Designing a minibinder against an HTH arsR-type protein

The target is an HTH arsR-type domain-containing protein from the Parcubacteria group.

Target sequence: MSELCKQMAKMGKGLGNENRFTILQVLMKKPSTVGEISKKVELPQPSVSQHLKVLKEANLVENTRKGQEVLYKVNVSFMASLLKTLTTNLSNKNY

Starting binder: QDKEEHKEFKRFIKRFLFFFKKFFREMFDDIKKTKDKDEEDEERIEILEEMEEEVEKLEKILEQV

Structure prediction before any mutation:
């Protein structure tokens, strides 16, 4: 339960910012680099990098290396797993 | 004390699910409109459909009192 609450709090923090929400929408359409995201959401790259750090710490995004660039994408599998854990926890009603 | 913690937890989950529904519905619609879907796009669609089912289950559970 405590770990689940921590994960939900991190996700809530990640999703509670308008710019981070917009970044997630961009990444949901296509995995992208910081430069590509910066251009699409019209934010400076340092700002995008900071938002991506928060999103990654919340497990909402993941990255992979593609040559010398880092490609970010939405971590949909983690989100699905978290929802399933919530369903199991709430169905049991035994905390 | 336990009853208040349970109430606060349920309130938090309801807000989380409301946000999830809006967020995933927009993302799901955007992906479905993508013309040349690759294998990763199809995998994401399947996962999003599963997530939508889980949200419906959670909403039903939260409606039970």
């Amino acid at each position: 339960m405590s770990e689940l609450c921590k994960q939900m709090a991190k996700m809530g923090k990640g999703l509670g910012n308008e710019n981070r929400f917009t970044i997630l929408q961009v990444l949901m359409k296509k995995p992208s680099t910081v430069g590509e995201i910066s251009k699409k959401v019209e934010l400076p790259q340092p700002s995008v990098s900071q938002h991506l750090k928060v999103l990654k710490e919340a497990n909402l995004v993941e990255n992979t290396r593609k040559g010398q660039e880092v490609l970010y994408k939405v971590n949909v599998s983690f989100m699905a797993s978290l929802l399933k854990t919530l369903t199991t926890n709430l169905s049991n009603k035994n905390y | 004390q336990d009853k208040e913690e349970h109430k606060e937890f349920k309130r938090f989950i309801k807000r989380f699910l409301f946000f999830f529904k809006k967020f995933f519905r927009e993302m799901f619609d955007d992906i479905k409109k993508t013309k040349d879907k690759d294998e990763e796009d199809e995998e994401r669609i399947e996962i999003l459909e599963e997530m939508e089912e889980e949200v419906e289950k959670l909403e039903k559970i939260l409606e039970q009192v």

All structures and binding outcomes here are computed, not measured, so however plausible they seem, they remain predictions.

1. Q: With the starting binder as the reference, what do Glu26→Met and Met27→Asn do?

A: Predicted affinity is about the same. The mutations shift a methionine one place along the binder's first helix and remove a negative charge. Neither design can be placed reliably on the target, so there are no contacts to compare.

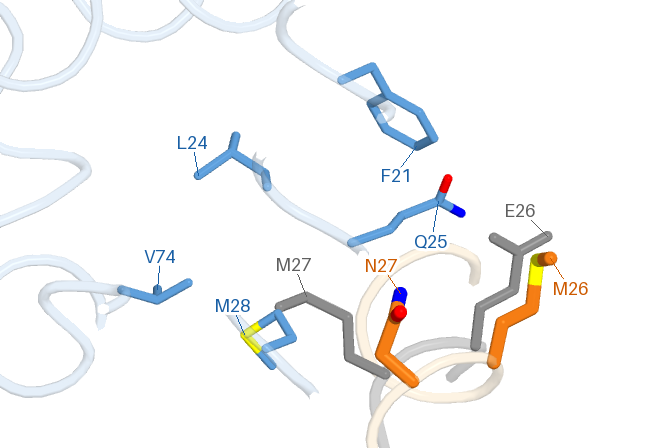
Glu26→Met and Met27→Asn near the target's Phe21, Gln25 and Met28, with old side chains gray, new ones orange and target residues blue. These views use one predicted model apiece and draw its polar contacts as dashes; the description keeps to bonds found in a majority of the models.

2. Q: How do Phe20→Tyr and Asp30→Glu fare?

A: The calculation shows no real preference. Both are conservative first-helix mutations, adding a hydroxyl to a ring and lengthening an acid, and the binding mode remains uncertain.

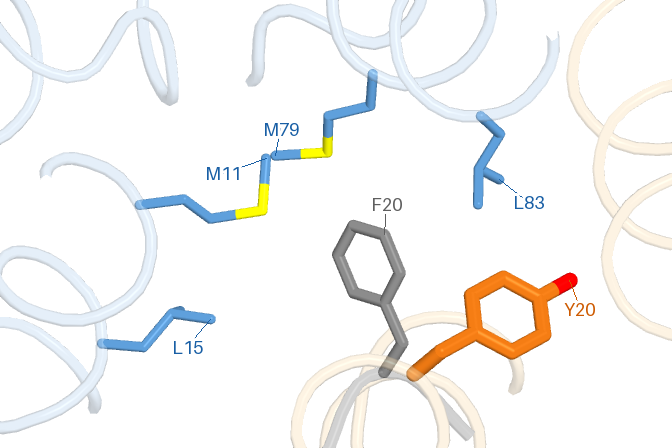
Phe20→Tyr with the target's Met11, Leu15, Met79 and Leu83.

3. Q: What follows from Phe20→Trp, Arg44→Lys and Leu48→Ala?

A: Predicted affinity hardly moves. A larger ring on the first helix, with a different base and a shorter side chain on the second, yields no dependable interface.

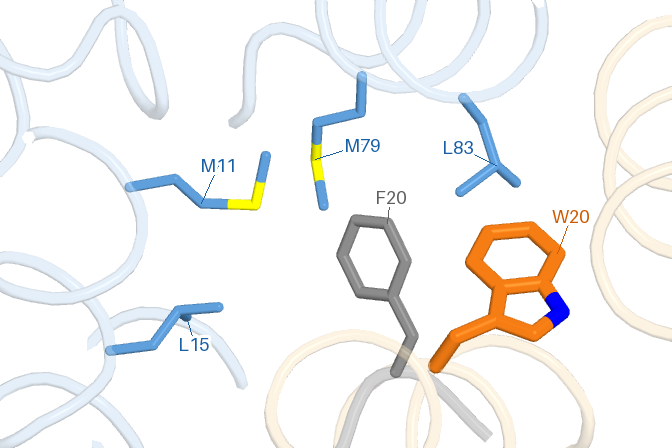
Phe20→Trp beside the target's Met11, Leu15, Met79 and Leu83.

4. Q: What about Phe24→Leu, Ile31→Pro and Glu40→Asp?

A: The calculation puts this design roughly level with the reference. Proline tends to disrupt helices, but with the complex unresolved its effect here cannot be traced.

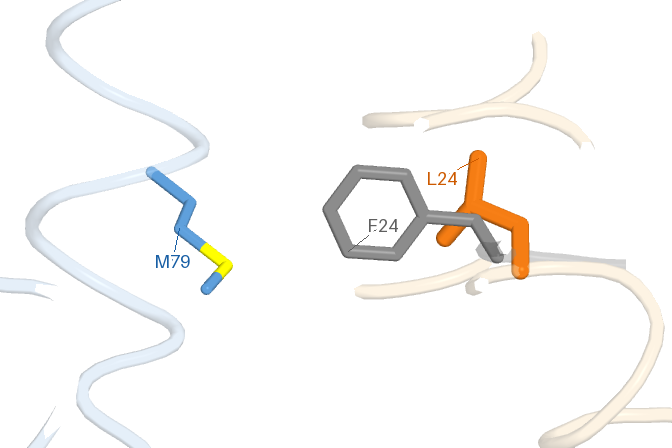
Phe24→Leu with the target's Met79.

5. Q: How do Phe19→Leu, Met27→Leu and Leu58→Phe compare with the reference?

A: Predicted affinity is lower, and the starting binder stays. Each mutation exchanges one hydrophobic shape for another, and no trustworthy contacts are available to explain the decline.

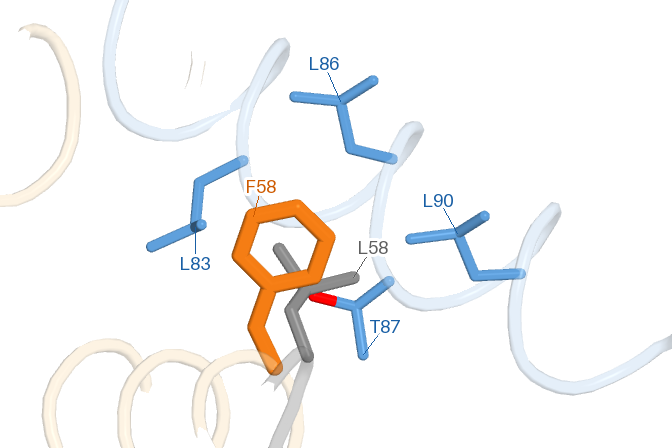
Leu58→Phe near the target's Leu83, Leu86, Thr87 and Leu90.

6. Q: What happens with Phe16→Tyr and Ile31→Leu?

A: Predicted affinity is essentially unchanged. An added hydroxyl and a shifted branch on the first helix leave the binder's placement in doubt.

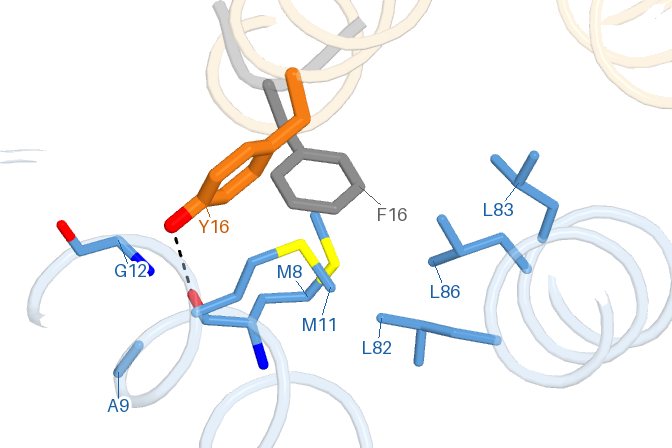
Phe16→Tyr with the target's Met8, Met11 and Leu82.

7. Q: What comes of Phe24→Trp, Glu40→Trp and Ile61→Met?

A: The calculation neither favors nor disfavors them. A large aromatic on each helix, plus a flexible methionine, still produces no well-defined complex.

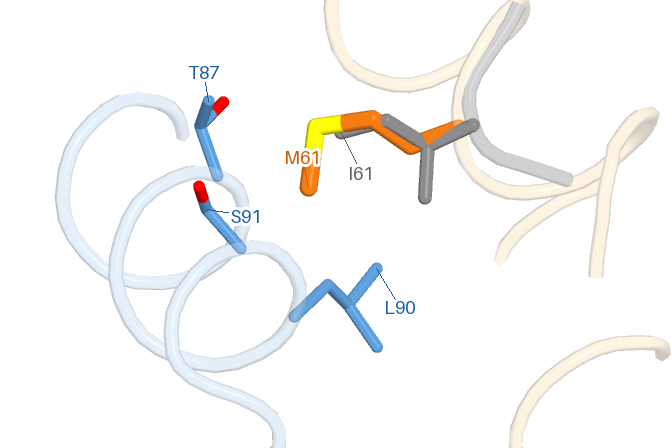
Ile61→Met beside the target's Thr87, Leu90 and Ser91.

8. Q: How do Phe19→Lys and Met27→Ala fare?

A: Predicted affinity is higher, and this design becomes the reference. The binder now has a credible placement: Ala27 rests against the target's Met28, while Lys19 grazes the target's Leu15, Gly16 and Phe21. Alanine may let the first helix sit closer, and lysine may suit a partly exposed edge, but their effects cannot be separated.

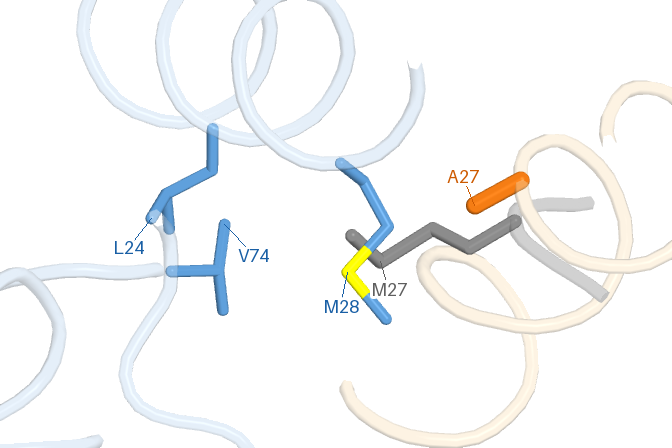
Met27→Ala with the target's Leu24, Met28 and Val74.

9. Q: What do Ile13→Phe and Phe23→Met do?

A: The pair is disfavored by the calculation. In the reference, Ile13 meets the target's Met8 and Leu86, and Phe23 nestles against the target's Phe21, Leu24, Met28 and Met79. The mutant loses its reliable placement, perhaps through crowding at position 13, loss of the ring at 23, or both.

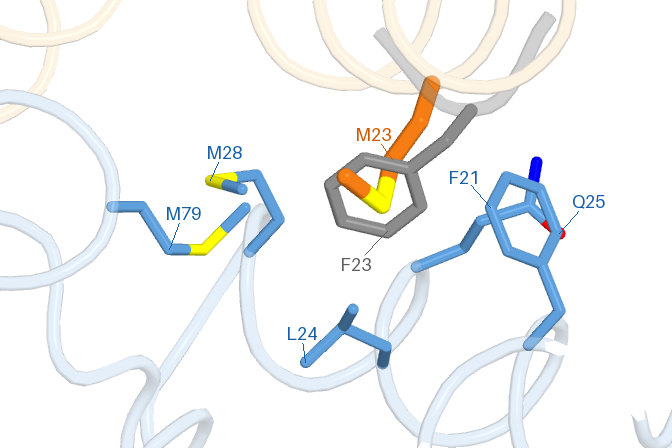
Phe23→Met near the target's Phe21, Leu24, Met28 and Met79.

10. Q: What follows from Phe16→Ile, Asp30→Gln and Arg44→Phe?

A: They lower predicted affinity. Ile16 keeps the target's Met8 but loses Met11, while Gln30 still touches the target's Lys29. Phe44 trades arginine's hydrogen bond to that lysine's backbone for packing against the target's Met28 and Val76. Glu40's salt bridge to the target's Lys73 also goes. These losses apparently outweigh new packing against the target's Leu15.

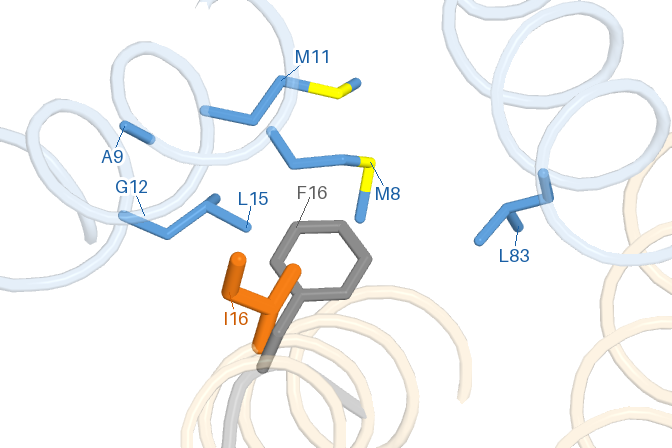
Phe16→Ile with the target's Met8, Met11 and Leu15.

11. Q: What about Phe12→Ala and Met51→Glu?

A: Predicted affinity is lower, and the binding mode becomes uncertain. In the reference, Phe12 touches the target's Met8, and Met51, on the second helix, covers the target's Met79, Ala80 and Leu83. Removing a ring and bringing a charge to a nonpolar patch could each be costly.

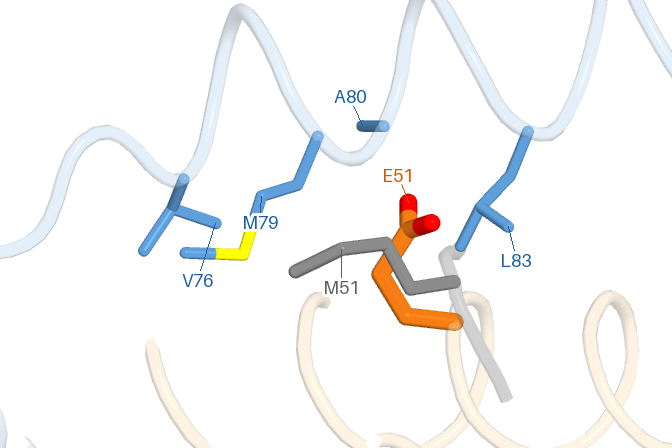
Met51→Glu beside the target's Val76, Met79, Ala80 and Leu83.

12. Q: What happens with Met51→Leu and Lys57→Leu?

A: Predicted affinity is much higher, and both mutations are carried forward. Leu51 retains only the target's Ala80, and Leu57, like the lysine, just brushes the target's Thr87. Elsewhere, Phe12 and Phe16 gain the target's Cys5 and Leu82 respectively, and Lys19 hydrogen-bonds to the target's Gly12 backbone, though other contacts disappear. The leucines may help seat the helices, but their own contacts do not explain so large a gain.

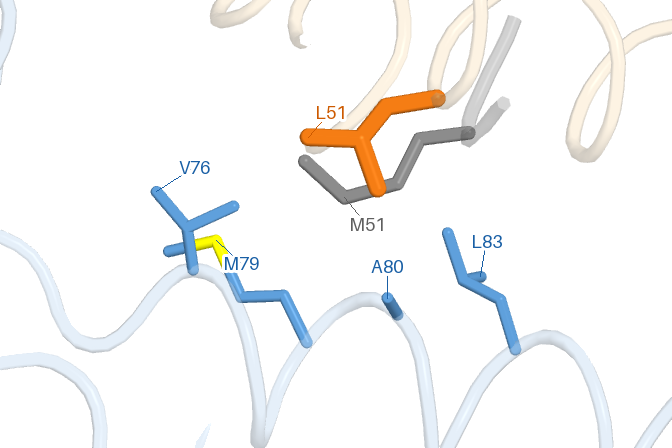
Met51→Leu with the target's Val76, Met79, Ala80 and Leu83.

13. Q: What comes of Glu5→Gly and Phe20→Leu?

A: The calculation favors the pair, which joins the reference. Position 5 has no persistent target contact either way. Leu20 exchanges the ring's contacts with the target's Met11, Leu15, Leu60 and Met79 for Leu83, while Lys19 and Phe23 pick up the target's Leu15. The smaller side chain may give its neighbors room to settle.

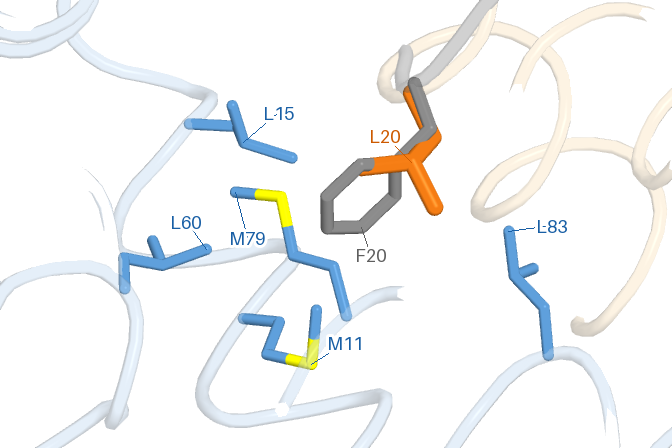
Phe20→Leu near the target's Met11, Leu15, Met79 and Leu83.

14. Q: How do Phe16→Ile and Phe23→Leu compare with the reference?

A: They give lower predicted affinity. Ile16 gains the target's Gly12 but loses Leu82. Leu23 no longer reaches the target's Leu15, Val74 or Met79, and its backbone hydrogen bond to the target's Gln25 is gone. The smaller side chains seem unable to span what the rings cover.

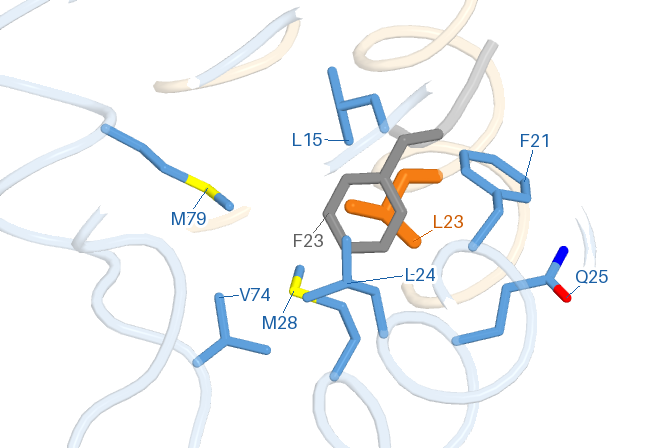
Phe23→Leu with the target's Leu15, Gln25, Val74 and Met79.

15. Q: What do Phe16→Trp and Ile61→Phe do?

A: Predicted affinity is far lower. Yet Trp16 adds a hydrogen bond to the target's Met8 backbone and reaches its Leu83 and Leu86, while Phe61 keeps the target's Leu90 and adds Asn94. The binder's Phe23, Arg44 and Leu58 each lose packing, suggesting that the extra bulk disturbs the wider fit.

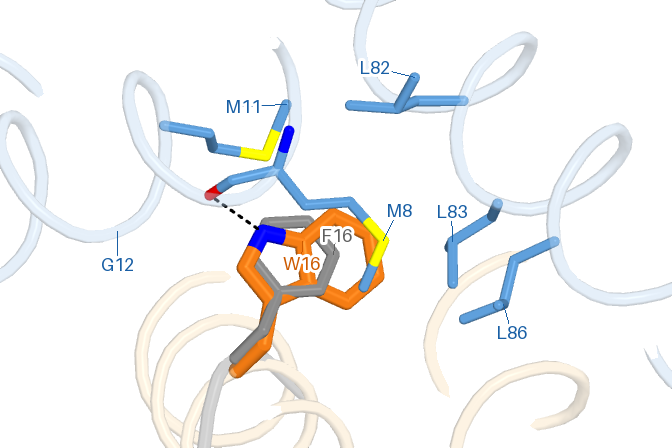
Phe16→Trp beside the target's Met8, Leu82, Leu83 and Leu86.

16. Q: How do Glu54→Gln and Gln64→Lys fare?

A: Predicted affinity stays about level, so the reference stands. Gln54 loses glutamate's hydrogen bond to the target's Thr87 and only skims its Ala80 and Leu83, while position 64 remains without a steady partner. That hydrogen bond appears dispensable.

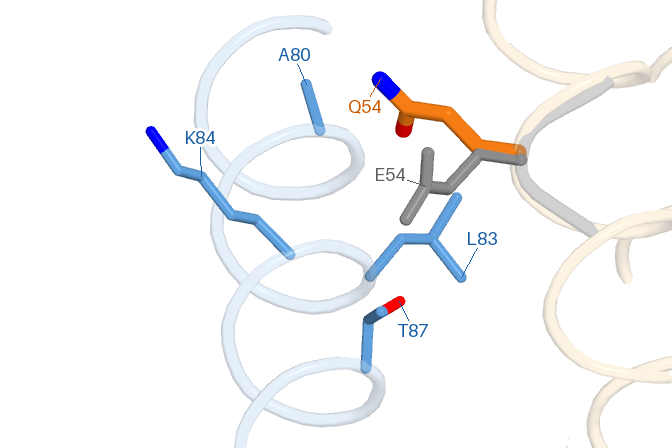
Glu54→Gln with the target's Ala80, Leu83, Lys84 and Thr87.

17. Q: What follows from Phe12→Met and Val65→Ala?

A: The calculation disfavors them. Met12 holds the target's Cys5 and Met8 but loses Ala9, and the terminal residue's faint contact moves from the target's Leu90 to Tyr95. Contacts elsewhere are both gained and lost. A flat ring may cover this stretch of target helix better than a flexible chain.

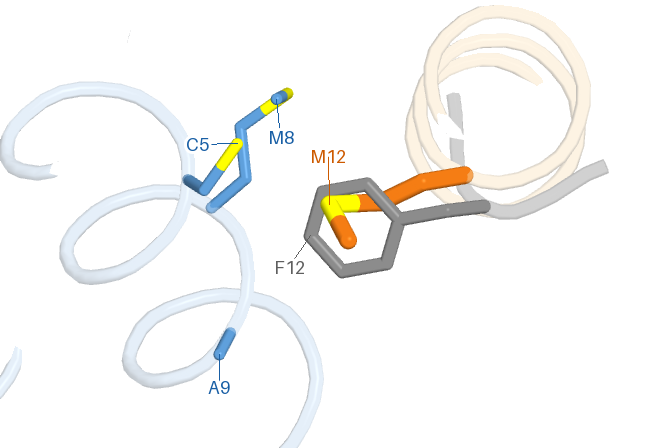
Phe12→Met near the target's Cys5, Met8 and Ala9.

18. Q: What happens with Asp30→His, Glu54→Gln and Leu58→Ala?

A: Predicted affinity is higher, and all three are kept. His30 gives up the salt bridge to the target's Lys29, which the binder's Asp41 now forms. Gln54 retains the target's Leu83 without the Thr87 hydrogen bond. Leu58's packing against the target's Leu83, Leu86 and Thr87 gives way to glancing contacts, while Ile61 gains the target's Thr87 and Leu62 its Leu90. Alanine may let the helix end approach more closely, though no mutation is isolated here.

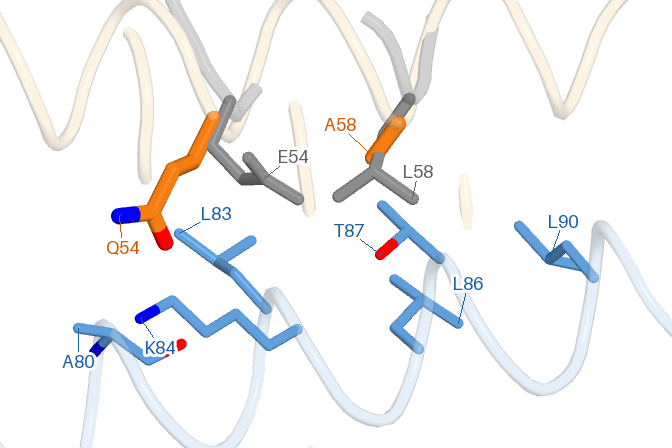
Leu58→Ala and Glu54→Gln with the target's Leu83, Leu86, Thr87 and Leu90.

The best design overall comes from step 18, with a confidently modelled interface and far higher predicted affinity than the starting binder.

Final sequence: QDKEGHKEFKRFIKRFLFKLKKFFREAFDHIKKTKDKDEEDEERIEILEELEEQVELAEKILEQV

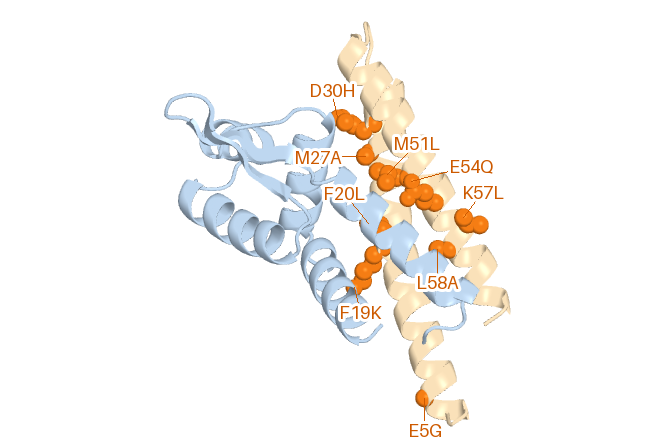
The final complex, with the target pale blue, the binder pale orange and side chains that differ from the start as orange spheres.

The predictions favor a mostly hydrophobic binder face against the target's methionine- and leucine-rich helices. Phenylalanines at binder positions 12, 16 and 23 appear to anchor it, the first two around the target's Met8 and the third among its Leu15, Phe21, Leu24, Met28 and Val74. Once a binding mode is established, every design replacing one is disfavored, although always alongside other mutations.

Around these rings, the calculation prefers modest side chains: leucine at 20 and 51, facing the target's Leu83 and its Val76 and Ala80 respectively, leucine at 57 by the target's Thr87, and alanine at 27 and 58. The favored design also keeps Lys19 against the target's Gly12, and Asp41 and Arg44 as polar partners for the target's Lys29.

The predictions argue against a charge at binder position 51, smaller replacements for the anchoring rings, and extra bulk at 13, 16 or 61, even when that bulk adds local contacts.